The target is a Rieske domain-containing protein from Acetobacteraceae.

Target sequence: MAGISDGRENAVRLCDVAAVRERPQRVVTQGRALVVWATQDGRVCVFDDRCPHGNARLSTGYVQYDRLVCPLHMWTFGLRGDVDAPGGRIEAANPMPRPYDAWVDGDDIWASVRPAMEKSAR

Starting minibinder sequence: SEEEQERRYHELFRRAVRARSIEEAEEYGRELREIARGNPELEERARSFEAYLAKLKRKGLNNSFYQ

The two are predicted to dock like this:
């Protein structure tokens, strides 16, 4: 594997910091669809771009201070993927979001993203 | 048209998340429900938004969105 830099395996550039400050960004890379978002005070976070409740893309959502808000059913997610649902009931069709290892370098947001497994392998 | 209905809903929702108070957001919520009429998916979203606001109100929290 080439391109291991500074102890961060599978590092890929995702998007501009400026874009994320305006709204959550959808990035498709390494066979994965990701949402890149930032808190109002500038802390960046990267999840798979999929609401665990249903088929929504988290990238169509909004940021409320330090939480990402899915606009369909108003589930909210903190930087560690901790969820708050309006009805209090946590029934999910998909795994809960887990943050990728992400960082800012200059004007760019990077993350460690392993390539997705191909379904037809085996 | 259903596309126009979805566009109107989205446009209003963007303003709703910028509301300065829960009461203002609730006014937007009622408008969103009206726009959503006849579209089950949008009606579900409008109900979810109203439930979210009710939860914030019970907790005494501000609904300020920052984006």
């Amino acid at each position: 594997m080439a391109g291991i830099s500074d102890g961060r395996e599978n590092a890929v550039r995702l998007c501009d910091v400026a874009a994320v400050r305006e709204r959550p960004q959808r990035v498709v890379t390494q066979g994965r669809a990701l949402v890149v978002w930032a808190t109002q005070d500038g802390r960046v976070c990267v999840f798979d771009d999929r609401c665990p409740h249903g088929n929504a893309r988290l990238s169509t959502g909004y940021v409320q201070y330090d939480r990402l808000v899915c606009p369909l059913h108003m589930w909210t997610f903190g930087l560690r993927g901790d969820v708050d649902a309006p009805g209090g009931r946590i029934e999910a069709a998909n795994p809960m979001p887990r943050p990728y290892d992400a960082w800012v370098d200059g004007d760019d947001i990077w993350a460690s993203v392993r390539p997705a497994m191909e379904k037809s392998a085996r | 048209s259903e596309e126009e209905q979805e566009r109107r809903y989205h446009e209003l929702f963007r303003r709703a998340v910028r509301a300065r108070s829960i009461e203002e957001a609730e006014e937007y919520g009622r408008e969103l429900r009206e726009i959503a009429r006849g579209n089950p998916e949008l009606e579900e979203r409008a109900r979810s938004f109203e439930a979210y606001l009710a939860k914030l109100k019970r907790k005494g929290l501000n609904n300020s969105f920052y984006q």

All structures and effects on binding described here are computational predictions, not measurements.

Round 1 introduces Phe13Leu in helix 1 of the binder, and the variant scores above the starting design. Phe13 lies against target Pro71 and Met74, whereas the smaller leucine keeps only the Pro71 contact. Elsewhere, binder Ser64 gains a backbone hydrogen bond to target Tyr65. A less bulky hydrophobic side chain may let the binder settle more favorably, and Leu13 is carried forward.

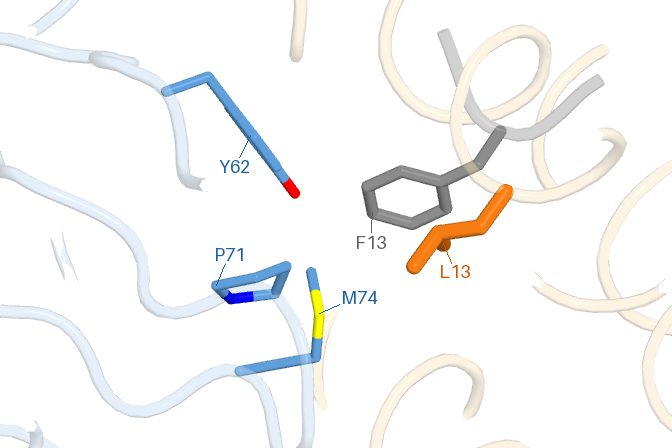
Phe13Leu beside target Tyr62, Pro71 and Met74, with the old side chain in gray, the new one in orange and target residues in blue. Dashes in these pictures mark polar contacts in a single prediction; a bond that most other predictions lack is treated as absent in the text.

In round 2, Val17Asn/Glu44Gln/Arg45Gln scores far below the best design so far. The original binder residues touch target Tyr62, His73 and Leu72, respectively, but the variant cannot be placed reliably on the target. Putting a polar amide against the tyrosine ring could be costly, as could removing charges from helix 3, although these effects cannot be separated.

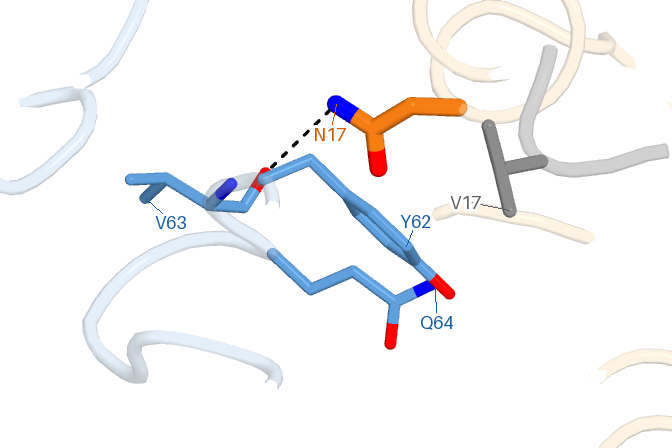
Val17Asn with target Tyr62, Val63 and Gln64.

Round 3 tests Ser64Gly, which is predicted to be tolerated, with no clear gain. In the binder's C-terminal loop, glycine gives up the serine's packing against target Tyr65 but preserves the backbone hydrogen bond to it. The serine side chain therefore seems dispensable, though the change is not adopted.

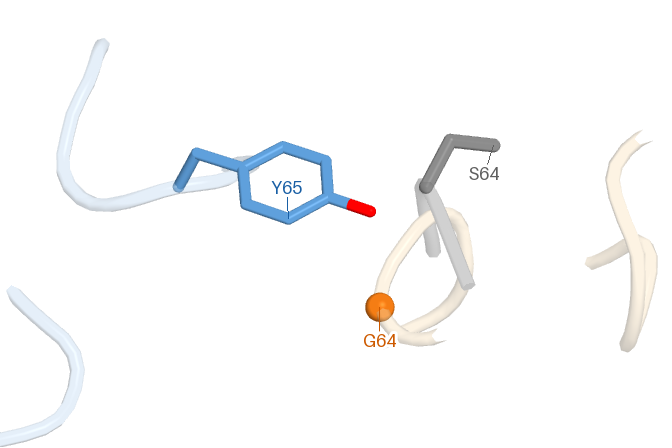
Ser64Gly near target Tyr65, with the old binder superimposed on the new pose.

With Ser64Asp in round 4, the modelled interface deteriorates. Aspartate loses the backbone hydrogen bond to target Tyr65 and only grazes that residue and neighboring Gln64. Since glycine is accepted here, the cost probably comes from adding a larger, charged group that shifts the loop, more than from removing the serine hydroxyl.

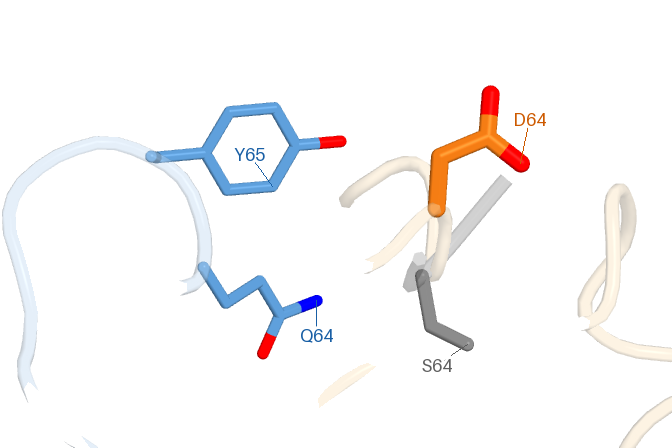
Ser64Asp alongside target Gln64 and Tyr65.

Lys55Leu, in round 5, scores about level with the best design so far and is not retained. From helix 3, Lys55 forms a salt bridge with target Asp84 and a hydrogen bond to the backbone of target Ala85. Leucine makes neither and only brushes target Asp84 and Pro86. The contacts do not explain why this loss costs so little, although exposed polar interactions often contribute modestly because water competes for them.

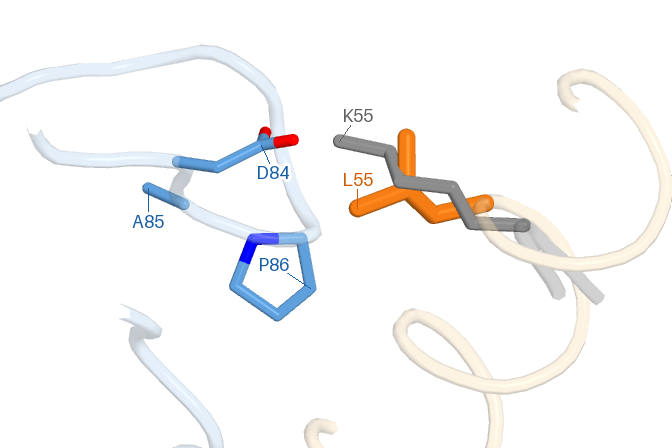
Lys55Leu facing target Asp84, Ala85 and Pro86.

Round 6 combines Arg14Lys/Ser48Asn/Ala51Arg and is predicted to be severely damaging. Beforehand, binder Ser48 rests against target His73 and binder Ala51 against target Pro86, while Arg14 has no consistent partner. The variant yields no dependable binding geometry. Enlarging two small residues that face the target may crowd helix 3 away from these loops, but no individual change can be blamed.

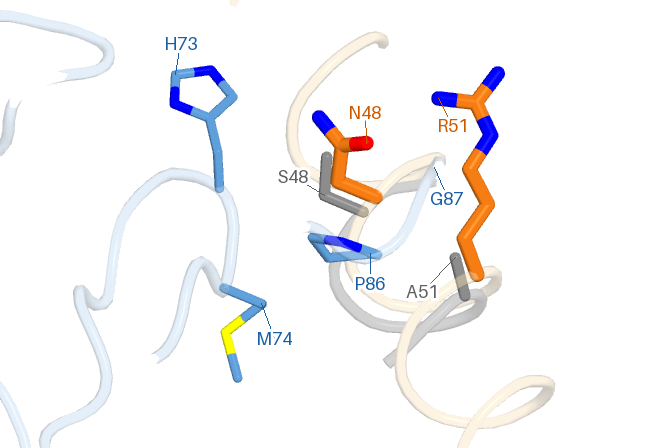
Ser48Asn and Ala51Arg with target His73, Met74, Pro86 and Gly87.

In round 7, Tyr52Leu/Lys59His/Ser64Tyr makes the modelled interface deteriorate sharply, leaving the binder's position uncertain. Binder Tyr52 ordinarily hydrogen bonds to target Gln64 and packs against Gln64, Met74 and Pro86. Leucine has neither its hydroxyl nor its broad ring, which is a plausible source of the loss. However, the set also replaces Lys59, at the fringe of target Asp84, and puts a bulky residue beside target Tyr65.

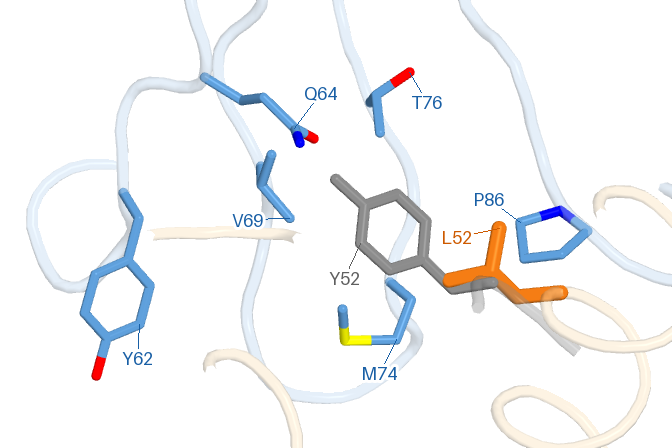
Tyr52Leu among target Tyr62, Gln64, Val69, Met74, Thr76 and Pro86.

Round 8 makes the single change Leu56Asp, which scores far below the best design so far. Binder Leu56 has only marginal contact with target Gln64, yet without it no reliable complex is predicted. That contact alone does not account for so large an effect. Aspartate favors helices less than leucine and is costly to shield from water, so it may disturb helix 3 or the adjoining edge of the interface.

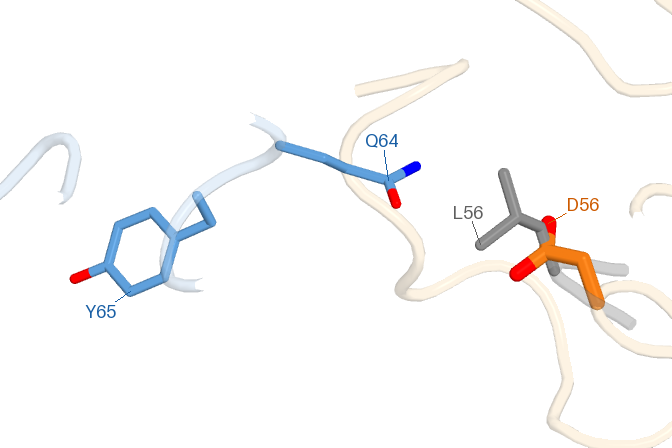
Leu56Asp next to target Gln64 and Tyr65.

Arg45Val/Ser64Asn/Phe65Gln, in round 9, is predicted to be highly damaging. The replaced binder residues lie against target Leu72, Tyr65 and Gln64, respectively, and the variant has no well-defined placement. A short, branched valine in helix 3 and the loss of an aromatic ring from the loop are both possible causes.

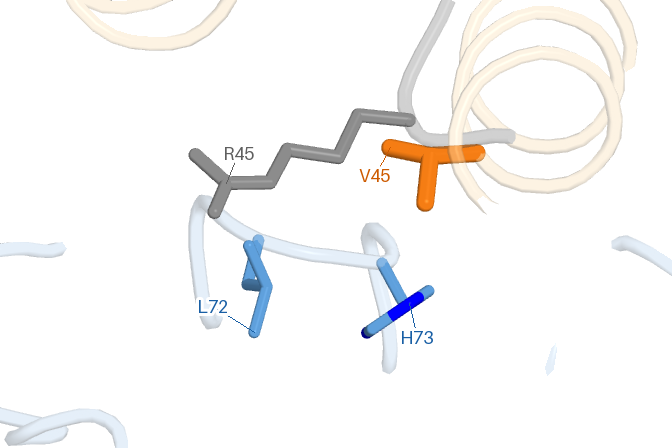
Arg45Val beside target Leu72 and His73.

Round 10 tests Lys55Ile, and the variant scores below the best design so far. Isoleucine packs against target Pro86 in place of the lysine's polar links to Asp84 and Ala85, and the backbone hydrogen bond from binder Ser64 to target Tyr65 also disappears. Because leucine is tolerated, losing the charge is an insufficient explanation. Isoleucine branches at its beta carbon, close to the backbone, and this shape may fit the helical site less well.

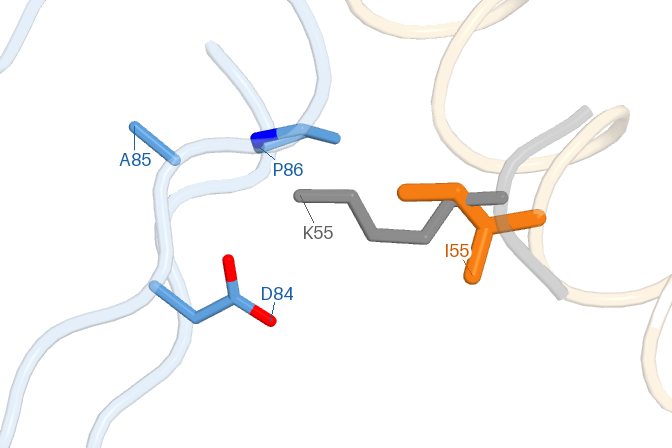
Lys55Ile with target Asp84, Ala85 and Pro86.

In round 11, Gln67Met is predicted to be tolerated but brings no advantage. The binder's terminal glutamine only skims target Gln40 and Tyr65, while methionine settles against target Val63. A hydrophobic contact made from a presumably mobile chain end may be worth little, and Gln67 stays.

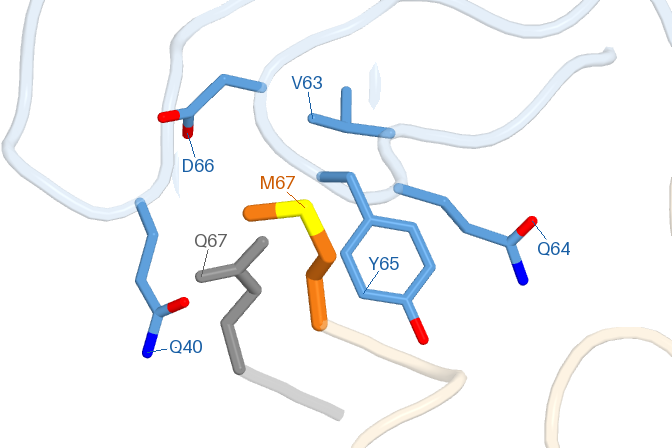
Gln67Met near target Gln40, Val63 and Tyr65, with the old binder overlaid on the new pose.

Round 12 combines Val17Phe/Pro40Ala/Ser64Gly, and the modelled interface improves greatly. Where Val17 reaches only target Tyr62, phenylalanine spreads across Tyr62, Gln64, Val69 and Met74 on the target's strands. Binder Leu13 gains contacts with Tyr62 and Met74, and binder Arg14 also meets Tyr62, while binder Tyr52 leaves target Pro86. Binder position 40 has no persistent target contact before or after, and Gly64 no longer engages target Tyr65.

The contacts suggest that the larger ring covers a mostly nonpolar patch that valine cannot span. Its contribution is not isolated, however, and alanine in place of proline could also help helix 3. All three changes are carried forward with Leu13.

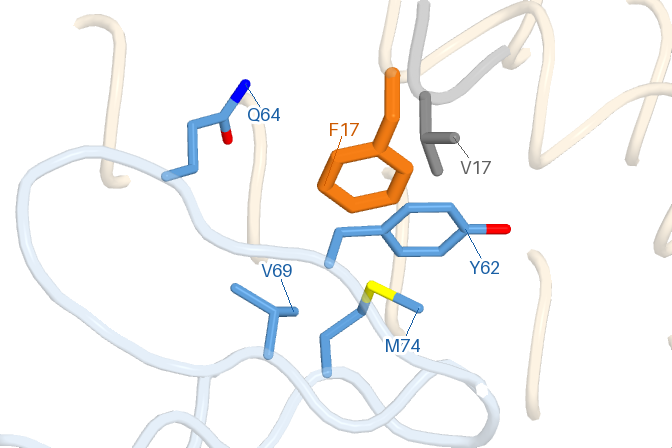
Val17Phe among target Tyr62, Gln64, Val69 and Met74.

Round 13 introduces Leu13Asp/Phe17His/Gln67Ile, which scores far below the best design so far. Asp13 loses the leucine's contacts with target Tyr62, Pro71 and Met74. His17 still touches Tyr62 and Met74 and adds a hydrogen bond to Tyr62, but no longer reaches target Gln64 or Val69. Binder Arg14 also leaves Tyr62, binder Tyr52 regains target Pro86, and position 67 remains unengaged. The likeliest reading is that a new hydrogen bond cannot replace the hydrophobic coverage supplied by helix 1.

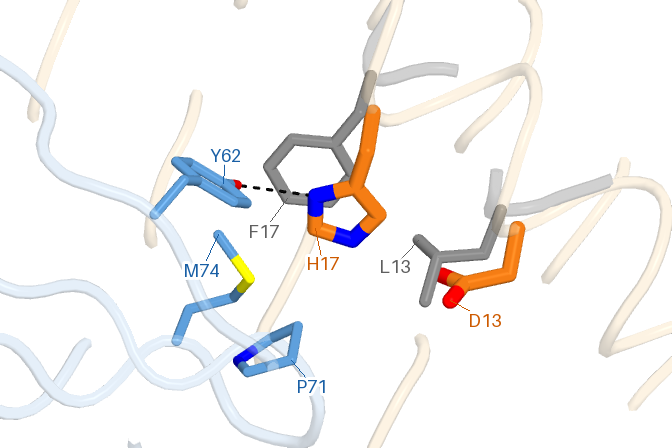
Phe17His and Leu13Asp with target Tyr62, Pro71 and Met74, the old binder superimposed on the new pose.

In round 14, Arg45Ile is predicted to be strongly damaging. Both side chains pack against target Leu72, so the contacts offer no direct explanation. Arginine's flexible reach or its charge may matter, or beta branching may be unsuitable here. Each possibility is consistent with round 9, where valine occupies this position alongside other changes.

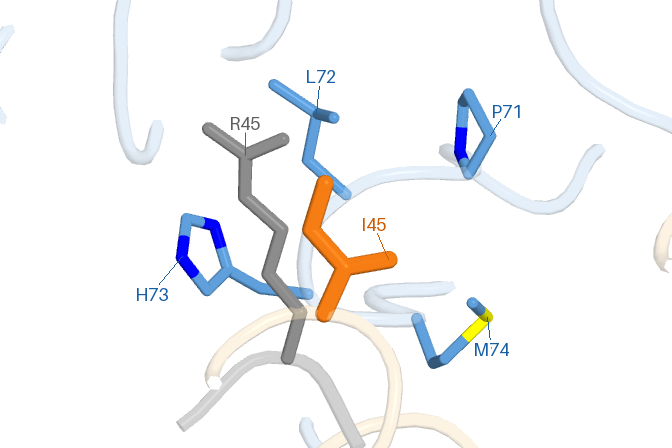
Arg45Ile beside target Pro71, Leu72, His73 and Met74.

With Ser48Thr/Tyr52Ser/Phe65Lys in round 15, the modelled interface deteriorates severely, and no trustworthy bound arrangement emerges. In the best design so far, binder Tyr52 hydrogen bonds to target Gln64 and lies against Met74 and Thr76, a span that serine is too short to cover. Binder Ser48 meets target His73, and Phe65 lightly touches target Tyr65. Together with round 7, this suggests that Tyr52 matters, although it is never changed alone.

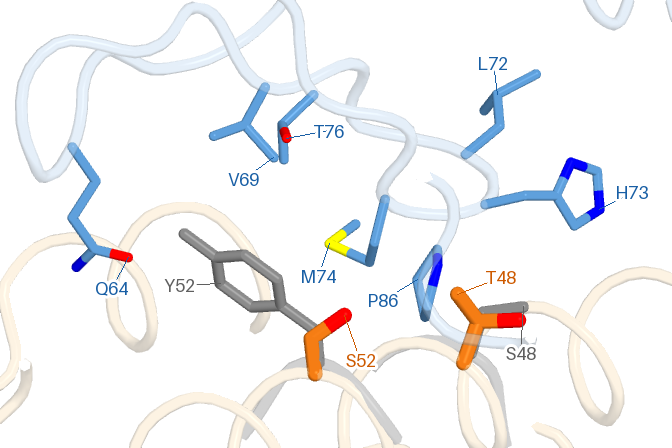
Tyr52Ser and Ser48Thr near target Gln64, His73, Met74 and Thr76, with the variant overlaid on the earlier design's pose.

Round 16 tests Ser48Asn by itself, and it scores below the best design so far. Asparagine keeps the contact with target His73 and adds one with target Pro86, which binder Ala51 now touches too. The added contacts do not explain the decline, but a small side chain may allow helix 3 to sit more comfortably against His73. This would also fit the combined changes that place asparagine or threonine here.

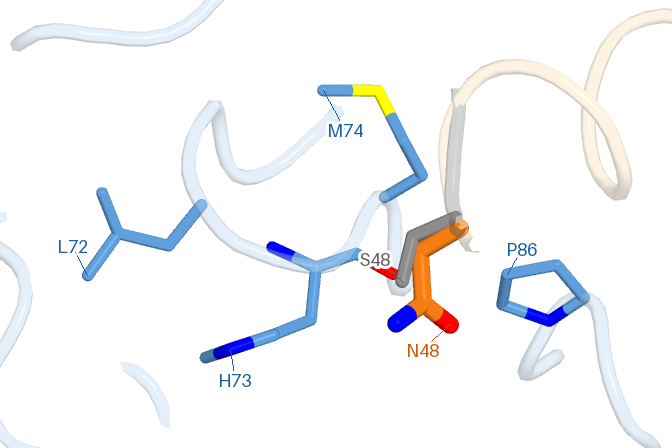
Ser48Asn with target Leu72, His73, Met74 and Pro86.

Lys55Val, in round 17, is predicted to be damaging. Valine retains packing against target Pro86 but loses the salt bridge to Asp84 and the hydrogen bond to the Ala85 backbone. Elsewhere, binder Tyr52 regains Pro86 and binder Gln67 hydrogen bonds to target Gln40, while binder Arg14 parts from target Tyr62. The result echoes isoleucine and, given the earlier tolerance of leucine, supports the inference that beta branching is unfavorable at position 55.

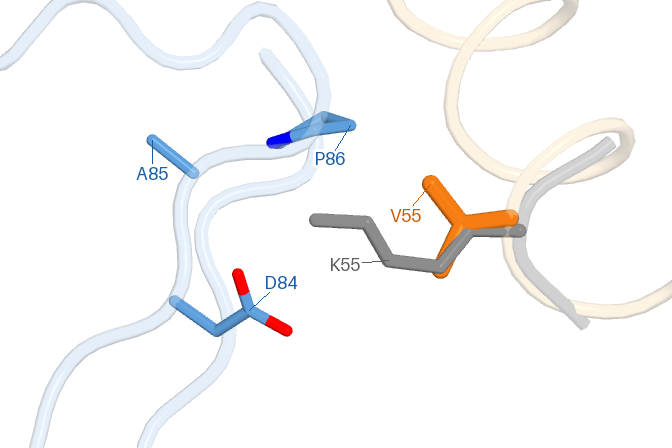
Lys55Val facing target Asp84, Ala85 and Pro86.

In round 18, Glu44Lys scores about the same as the best design so far and is not adopted. Lysine rests against target His73 as glutamate does, and binder Lys59 gains a salt bridge with target Asp84 without evident benefit. Acceptance of either charge suggests that position 44 contributes mainly through the aliphatic part of its side chain.

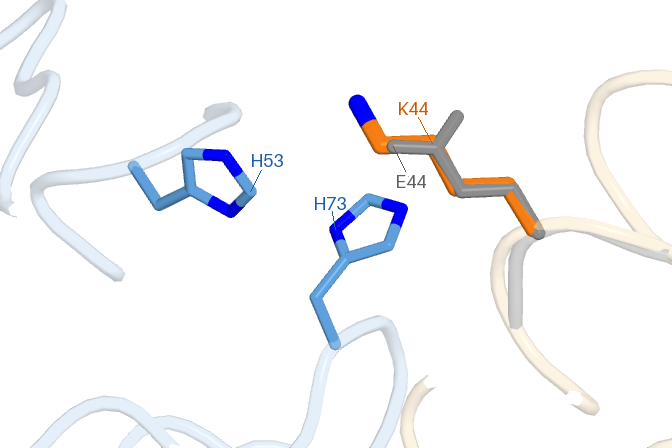
Glu44Lys alongside target His53 and His73.

The best design overall is that of round 12, which carries Phe13Leu/Val17Phe/Pro40Ala/Ser64Gly. It scores far above the starting design, and its interface is predicted with confidence.

Final minibinder sequence: SEEEQERRYHELLRRAFRARSIEEAEEYGRELREIARGNAELEERARSFEAYLAKLKRKGLNNGFYQ

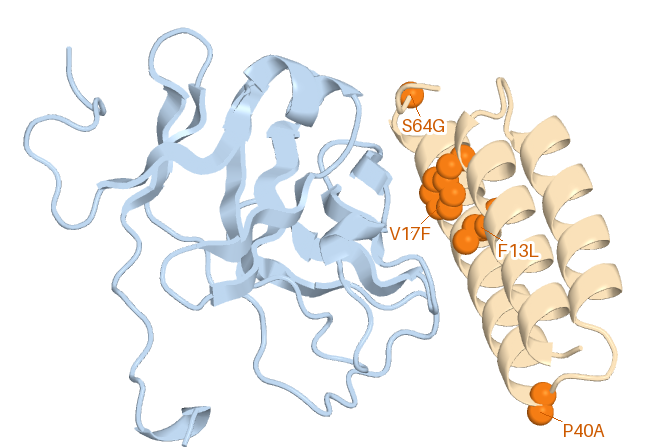
The whole final complex, with the target in pale blue, the binder in pale orange and side chains that differ from the start as orange spheres.

The predictions favor a binder that covers the target surface around Tyr62, Val69, Pro71 and Met74 with well-fitted hydrophobic side chains. On binder helix 1, this means leucine in preference to phenylalanine at position 13 and, probably, a large aromatic residue such as phenylalanine at 17. Binder His10 and Arg14 flank this pair, touching target Pro71 and Tyr62, respectively.

On helix 3, the favored arrangement keeps Arg45 against target Leu72, a small serine at 48 against target His73, and leucine at 56 beside target Tyr65. Binder Phe49, which is never varied, packs against target Met74, as does Tyr52, which also hydrogen bonds to target Gln64. Lysine suits position 55, where it reaches target Asp84 and Ala85, although leucine is tolerated in an earlier design. Position 44 accepts either charge, and the C-terminal loop makes no steady contact in the final model.

The predictions argue against isoleucine at binder position 45, asparagine at 48, beta-branched residues at 55, and aspartate at 56 or 64. On the less direct evidence of combined changes, they also disfavor polar residues at 13 and 17 and removal of the aromatic ring at 52.